Q: What is the target?

A: It is uS8, a protein of the small ribosomal subunit, from Candidatus Roizmanbacteria.

Q: Here is the target sequence: MSAHIDLAIRIKNGYLAQKDLIEGTYSRLNENIVAILKEEGYIKDFEVKTDKNKSTLAITLLYRDREPAVQNIKIHSRPGQRRYAKMEEVKSVRGGLGVALISTPKGVMTDRKSRAEKIGGEVLLSVW

And here is the starting nanobody: QVQLVESGGGLVQAGGSLRLSCAASGFTSSIEAMAWFRRAPGKEREFVAAINWSDGETFYTDSVKGRFTISRDHAKNTVSLQMNSLRPEDTAVYYCATRFRGYRLIYWGQGTRVTVSA

Computed backbone of the complex, before any changes:
């Protein structure tokens, strides 16, 4: 199952419920996603927690003046309908206001980094 | 500190027009993009329109396409939203938003109220 979809839904729902902390399913992909979301200012922090050989992501959500850092998330790539973009097809999100997360052979990266490195991949989701 | 100051809100009858403006100041980096969001009573803040600062490419939510026009003024660091054919469902507080190159956070204005009467 596509781990990024569950993560995106949990983050979106966490913000709608005005939660400070949420739990996400651990995967290497999801860890890379939340690392970028932290770096881009869409979450405050995250931590990998391991208990009895089971890992989870503890994600601290970010609010400024009681407003969520994430206004919306759009899921692009889904099971049965994967979304790929060649390097020349990677477009900005909302003119650069948001970011897209792209799974490439060199790892998960933002649309901006994907264009800078001239590499395409699977377009997972957009955040703004 | 970075400031975004919205203006141009007010009360207008359905079918009328308003022009919102937002001036950005207090920054040292280049503007990457500017945008308008709105919050209707009892609803979450939603995206309305955005413009890429360097190339001028525009983006609109479906419900405003053909009625709203976003534009930019490089010299004044100002984004504008021309709102035509206004409907009561456009009633909201409208917020200016921006991202600066090299900055991670989106910056928000305080909002300007638009009320569209039937």
């Amino acid at each position: 199952m596509s781990a990024h979809i569950d993560l995106a839904i949990r983050i979106k729902n966490g913000y709608l419920a005005q939660k400070d902390l949420i739990e996400g399913t651990y995967s290497r992909l999801n860890e890379n996603i939340v690392a970028i979301l932290k770096e881009e200012g869409y979450i405050k922090d995250f931590e990998v927690k391991t208990d009895k050989n089971k890992s989870t992501l503890a994600i601290t959500l970010l609010y400024r003046d009681r407003e969520p850092a994430v206004q919306n998330i759009k899921i692009h790539s889904r099971p049965g309908q994967r979304r790929y973009a060649k390097m020349e097809e990677v477009k900005s999100v909302r003119g650069g206001l948001g970011v897209a997360l792209i799974s490439t052979p060199k790892g998960v990266m933002t649309d901006r980094k994907s264009r800078a490195e001239k590499i395409g991949g699977e377009v997972l989701l957009s955040v703004w | 500190q970075v400031q975004l100051v919205e203006s141009g809100g007010g009360l207008v009858q359905a079918g009328g027009s308003l022009r919102l403006s937002c001036a950005a100041s207090g920054f040292t980096s280049s503007i990457e993009a500017m945008a308008w969001f709105r919050r209707a009573p009892g609803k979450e803040r939603e995206f309305v329109a955005a413009i890429n600062w360097s190339d001028g490419e525009t983006f609109y939510t479906d419900s405003v396409k053909g009625r709203f026009t976003i534009s930019r003024d490089h010299a004044k660091n100002t984004v504008s939203l021309q709102m035509n054919s206004l409907r009561p469902e456009d009633t909201a507080v409208y917020y200016c938003a921006t991202r600066f190159r090299g900055y991670r956070l989106i910056y928000w204005g305080q909002g300007t109220r638009v009320t569209v009467s039937a």

Where do they meet?

A: The site includes a target loop carrying R94, G95, G96 and L97, the acidic helix residues E39 and E40, and others such as R64, E67, Q71 and R112. Numbering is sequential along each chain, with no antibody scheme. Every structure and binding effect described here is computed rather than measured.

Q: The first candidate changes I to N at position 106. What happens?

A: I106, in CDR3, rests against target L97. The edit is predicted to improve binding greatly, and this becomes the working design. N106 keeps that contact and adds a hydrogen bond to the L97 backbone, while binder R99 switches its backbone partner from target L97 to E40. Binder R104 loses its salt bridge to target E40 but gains a backbone bond to G41. The reorganized hydrogen bonds probably account for the gain.

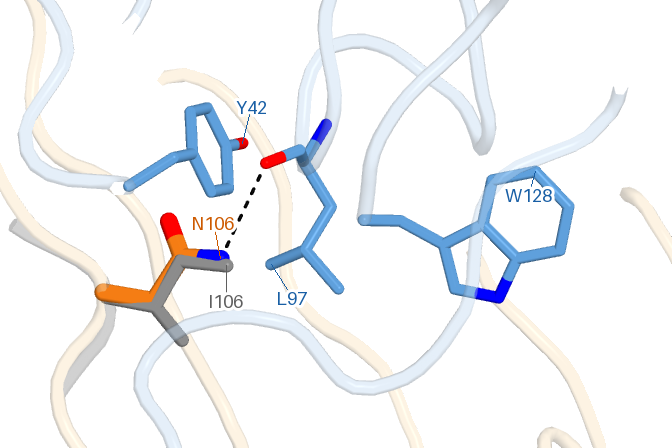
I to N at position 106, with the old side chain gray, the new one orange, and target Y42, L97 and W128 blue. Throughout, dashed lines are the polar contacts of just the one model drawn; the text goes by what most predictions agree on, which may be fewer bonds.

Q: What about R to Q at position 104?

A: This CDR3 arginine hydrogen-bonds to the backbone of target E39 and, through its own backbone, to G41. Predicted binding is reduced, so R104 stays. Q104 only grazes target E39, E40 and G41, which suggests that the loop loses an anchor.

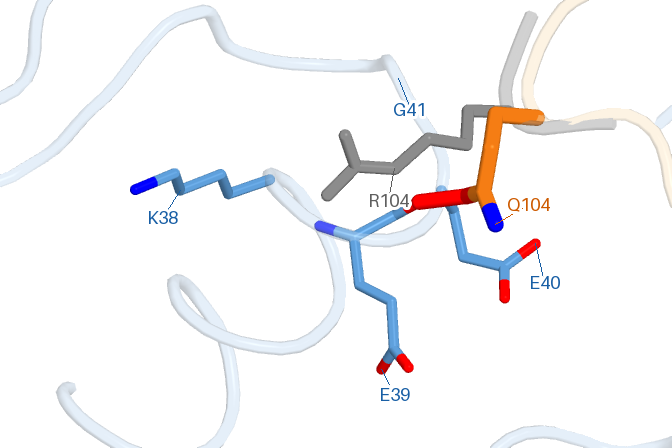
R to Q at position 104, with target K38, E39, E40 and G41.

Q: And A to Q at position 33 with F to L at position 59?

A: A33, in CDR1, lies against target G95, G96 and L97; F59, in CDR2, touches target R94 and G95. The pair is strongly disfavored by the calculation and is dropped. No reliable bound arrangement emerges. Glutamine may crowd the target loop, but the two effects cannot be separated.

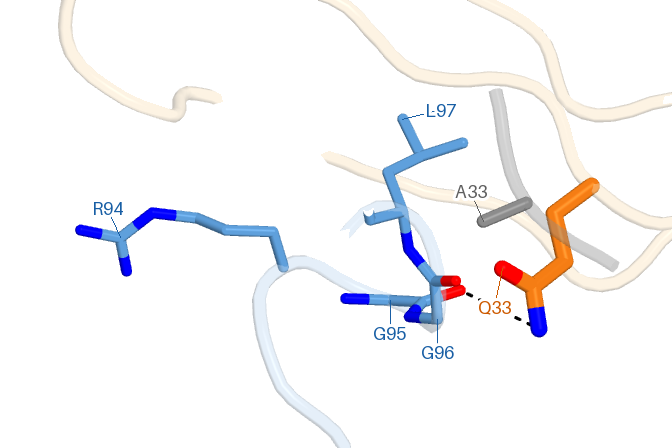
A to Q at position 33, with target R94, G95, G96 and L97.

Q: How does A to T at position 33 fare with R to K at position 104?

A: A33 sits against the target's glycines and L97, and R104 bonds to the target backbone at E39 and G41. This candidate is predicted to be highly deleterious and is set aside. Its placement is too uncertain to read contacts from. Threonine's branching or lysine's different hydrogen bonding could be responsible.

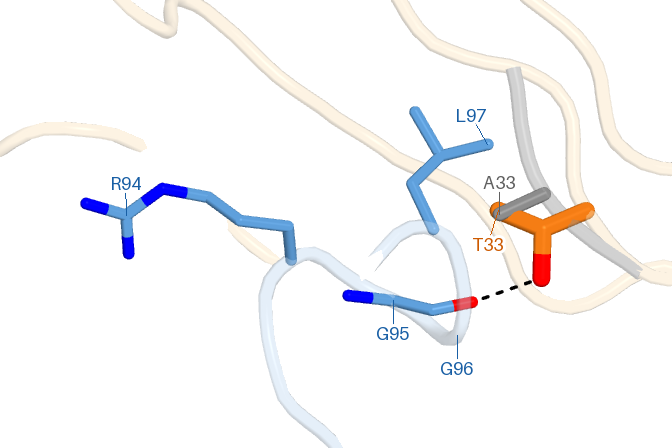
A to T at position 33, with target R94, G95, G96 and L97.

Q: What about R to H at position 104 with L to T at position 105?

A: R104 holds the target backbone at E39 and G41, while its CDR3 neighbor L105 leans on target R64. Predicted binding is improved, and both edits enter the working design. H104 keeps the bond to E39 and lies against that residue, without the G41 bond; T105 only brushes target E40 and R64. A compact ring and a more polar neighbor may suit this charged patch, though neither edit can be credited alone.

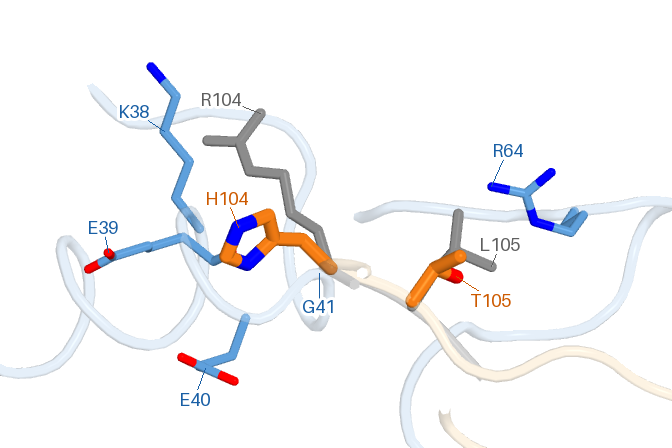
R to H at position 104 and L to T at position 105, with target K38, E39, E40, G41 and R64.

Q: What does A to M at position 35 do?

A: A35, in CDR1, touches target L97. The edit is predicted to impair binding severely, so alanine stays. The complex cannot be modelled with confidence, plausibly because a long side chain has no room beside L97.

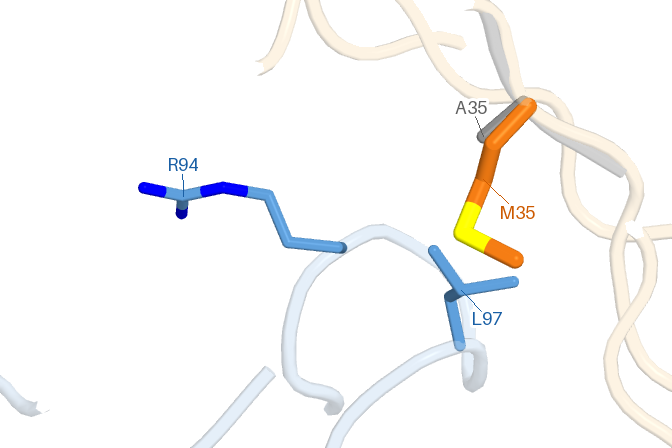
A to M at position 35, laid onto the working design's pose, with target R94 and L97.

Q: And R to Q at position 99?

A: R99, in CDR3, forms a salt bridge with target E40, bonds to its backbone and touches target L97. The calculation strongly disfavors the edit, and it is discarded. No dependable binding geometry results. Glutamine is shorter and uncharged, so it probably cannot replace arginine's hold on the glutamate.

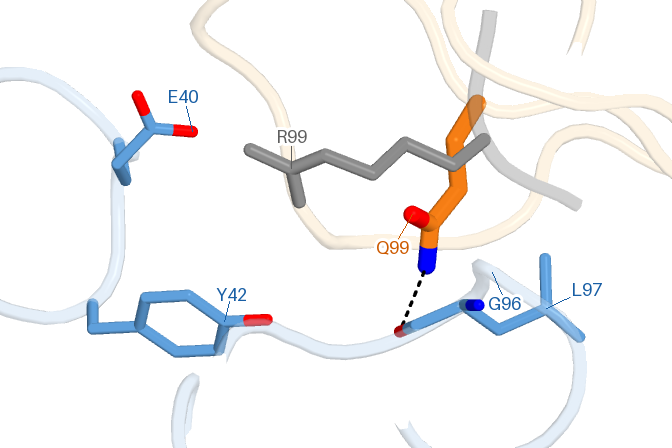
R to Q at position 99, with target E40, Y42, G96 and L97.

Q: What about A to K at position 33 with R to Y at position 99?

A: A33 meets the target loop from G95 to L97, and R99 engages target E40 and L97. Predicted binding is sharply reduced, and neither edit is kept. The nanobody has no convincing placement. Added bulk at 33 and lost charge at 99 are both plausible causes.

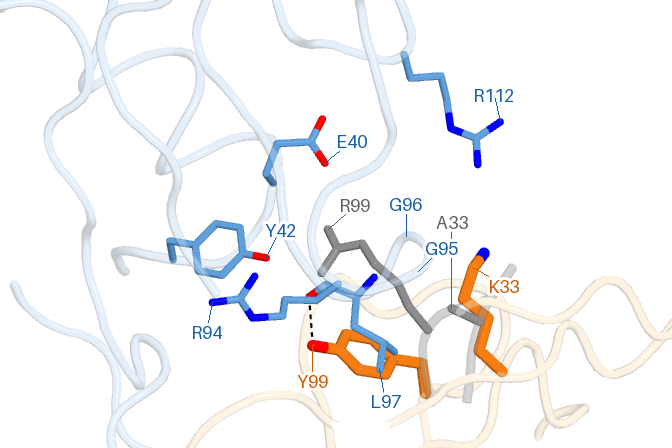
A to K at position 33 and R to Y at position 99, with target E40, Y42, R94 to L97, and R112.

Q: How does F to D at position 59 fare?

A: F59 lies against target R94 and G95. The edit is predicted to be beneficial and joins the working design. D59 forms a salt bridge with R94, and binder H104 gains contact with target E40. Pairing with the arginine's charge appears to be worth more here than covering it with an aromatic ring.

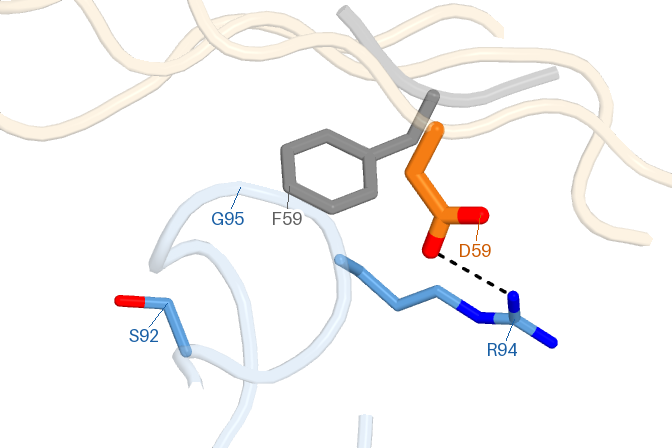
F to D at position 59, with target S92, R94 and G95.

Q: And A to V at position 33?

A: A33 still touches target G95, G96 and L97. The edit is predicted to impair binding and is left out. V33 reaches the same residues, but binder E32, A35 and N52 lose their packing against target G96, L97 and G95, respectively. Even modest bulk seems to hold the loop away, consistent with the candidates carrying Q, T or K here.

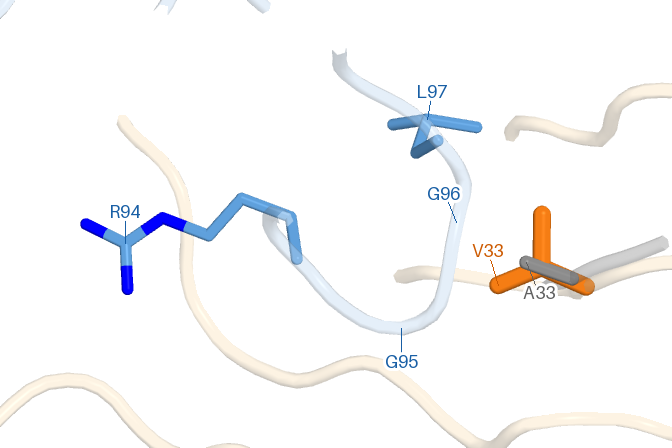
A to V at position 33, with target R94, G95, G96 and L97.

Q: What does I to L at position 51 do?

A: I51, in CDR2, has only glancing contact with target G95. Predicted binding is essentially unchanged, and the working design keeps isoleucine. L51 is equally peripheral, which probably explains why the swap matters little.

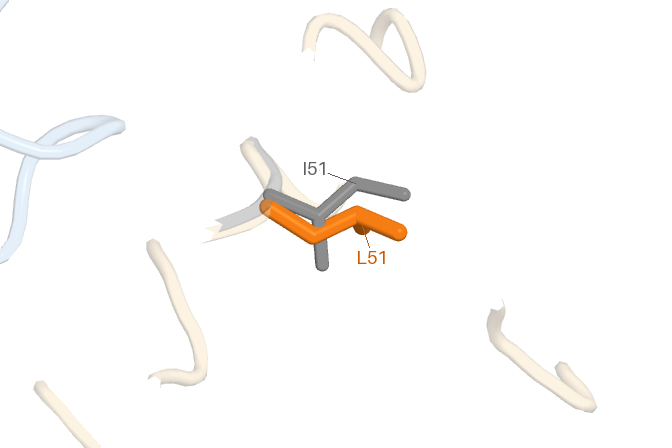
I to L at position 51, with no target residue close enough to be drawn.

Q: What about E to Q at position 32?

A: E32, in CDR1, touches target G96 and forms a salt bridge with target R112. The edit is predicted to be about neutral and is not carried forward. Q32 instead hydrogen-bonds to the G96 backbone. The new bond may offset the loss, or the salt bridge may contribute little.

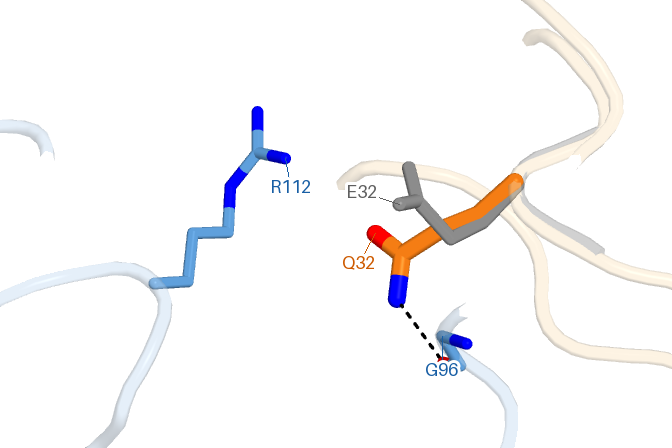
E to Q at position 32, with target G96 and R112.

Q: And N to L at position 52?

A: N52, in CDR2, sits against target G95 and hydrogen-bonds to its backbone. Predicted binding is greatly reduced, so asparagine stays. L52 still touches G95 but cannot make the bond, and binder E32 loses contact with target G96. Glycine offers only backbone, so a polar partner likely suits it better than a hydrocarbon of similar size.

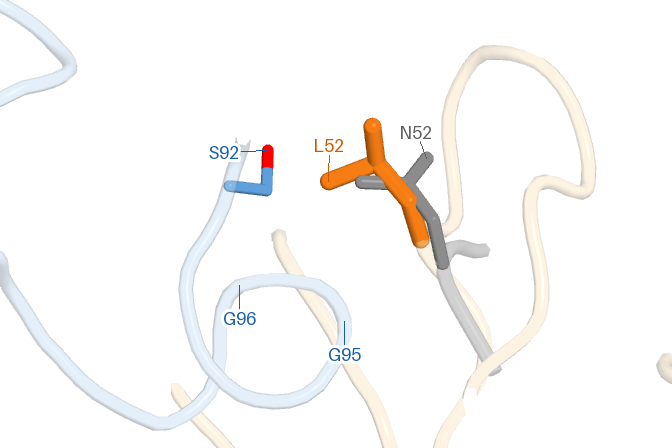
N to L at position 52, with target S92, G95 and G96.

Q: How does H to Y at position 104 fare with N to A at position 106?

A: H104 bonds to the backbone of target E39 and touches E39 and E40; N106 touches target L97 and bonds to its backbone. The pair is predicted to be strongly deleterious and is dropped. Y104 retains only the E40 contact, and A106 scarcely reaches L97. Binder R99 moves its backbone bond from target E40 to L97, and binder E32 loses its salt bridge. The lost hydrogen bonds probably matter, though each edit's share is unknown.

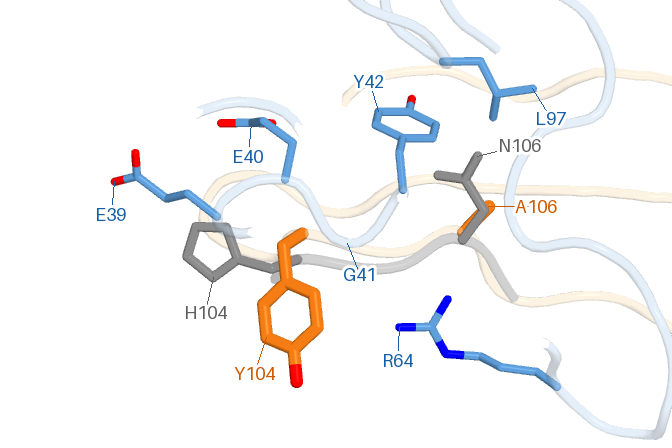
H to Y at position 104 and N to A at position 106, with target E39 to Y42, R64 and L97.

Q: And H to R at position 104 with N to L at position 106?

A: H104 and N106 again start out bonded to the target backbone at E39 and L97. This candidate is heavily disfavored by the calculation, and the working design stands. R104 preserves the E39 bond, but L106 touches L97 without bonding, and binder R99 again switches to the L97 backbone. Since arginine at 104 serves in an earlier working design, losing N106 is the likelier cause, although this pair does not isolate it.

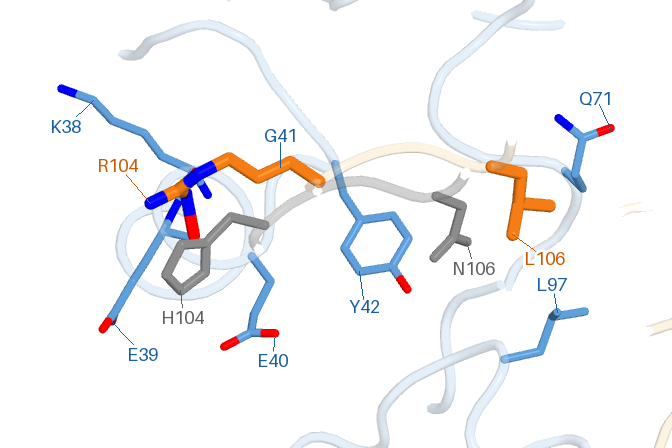
H to R at position 104 and N to L at position 106, with target K38 to Y42, Q71 and L97.

Q: Which candidate is best overall?

A: The one carrying D59, H104, T105 and N106: QVQLVESGGGLVQAGGSLRLSCAASGFTSSIEAMAWFRRAPGKEREFVAAINWSDGETDYTDSVKGRFTISRDHAKNTVSLQMNSLRPEDTAVYYCATRFRGYHTNYWGQGTRVTVSA

Its predicted binding is greatly improved over the start, and its interface is modelled with confidence. In this model, binder T105 hydrogen-bonds to target R64.

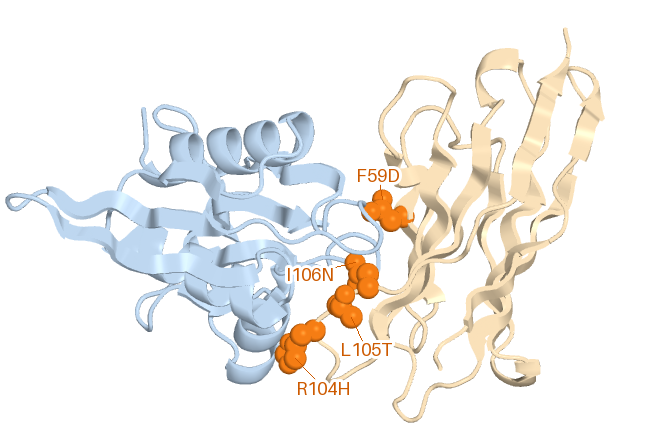
The whole final complex, with the target pale blue, the binder pale orange, and side chains that differ from the start as orange spheres.

Q: What does this target want from a binder?

A: The predictions favor polar side chains that reach the target's backbone: binder N52 for G95, N106 for L97 and H104 for E39, the last alongside T105. They also favor complementary charges, with binder R99 facing target E40 and binder D59 facing target R94. Small alanines at binder positions 33 and 35 appear to let the target loop sit close.

The framework adds aromatic contacts from F37, F47 and W108, and salt bridges from R39 and R45 to target E67, though no candidate tests these. Binder positions 32 and 51 tolerate conservative edits. The predictions argue against adding bulk at 33 or 35, removing the arginine at 99, or replacing the asparagines at 52 and 106 with nonpolar side chains.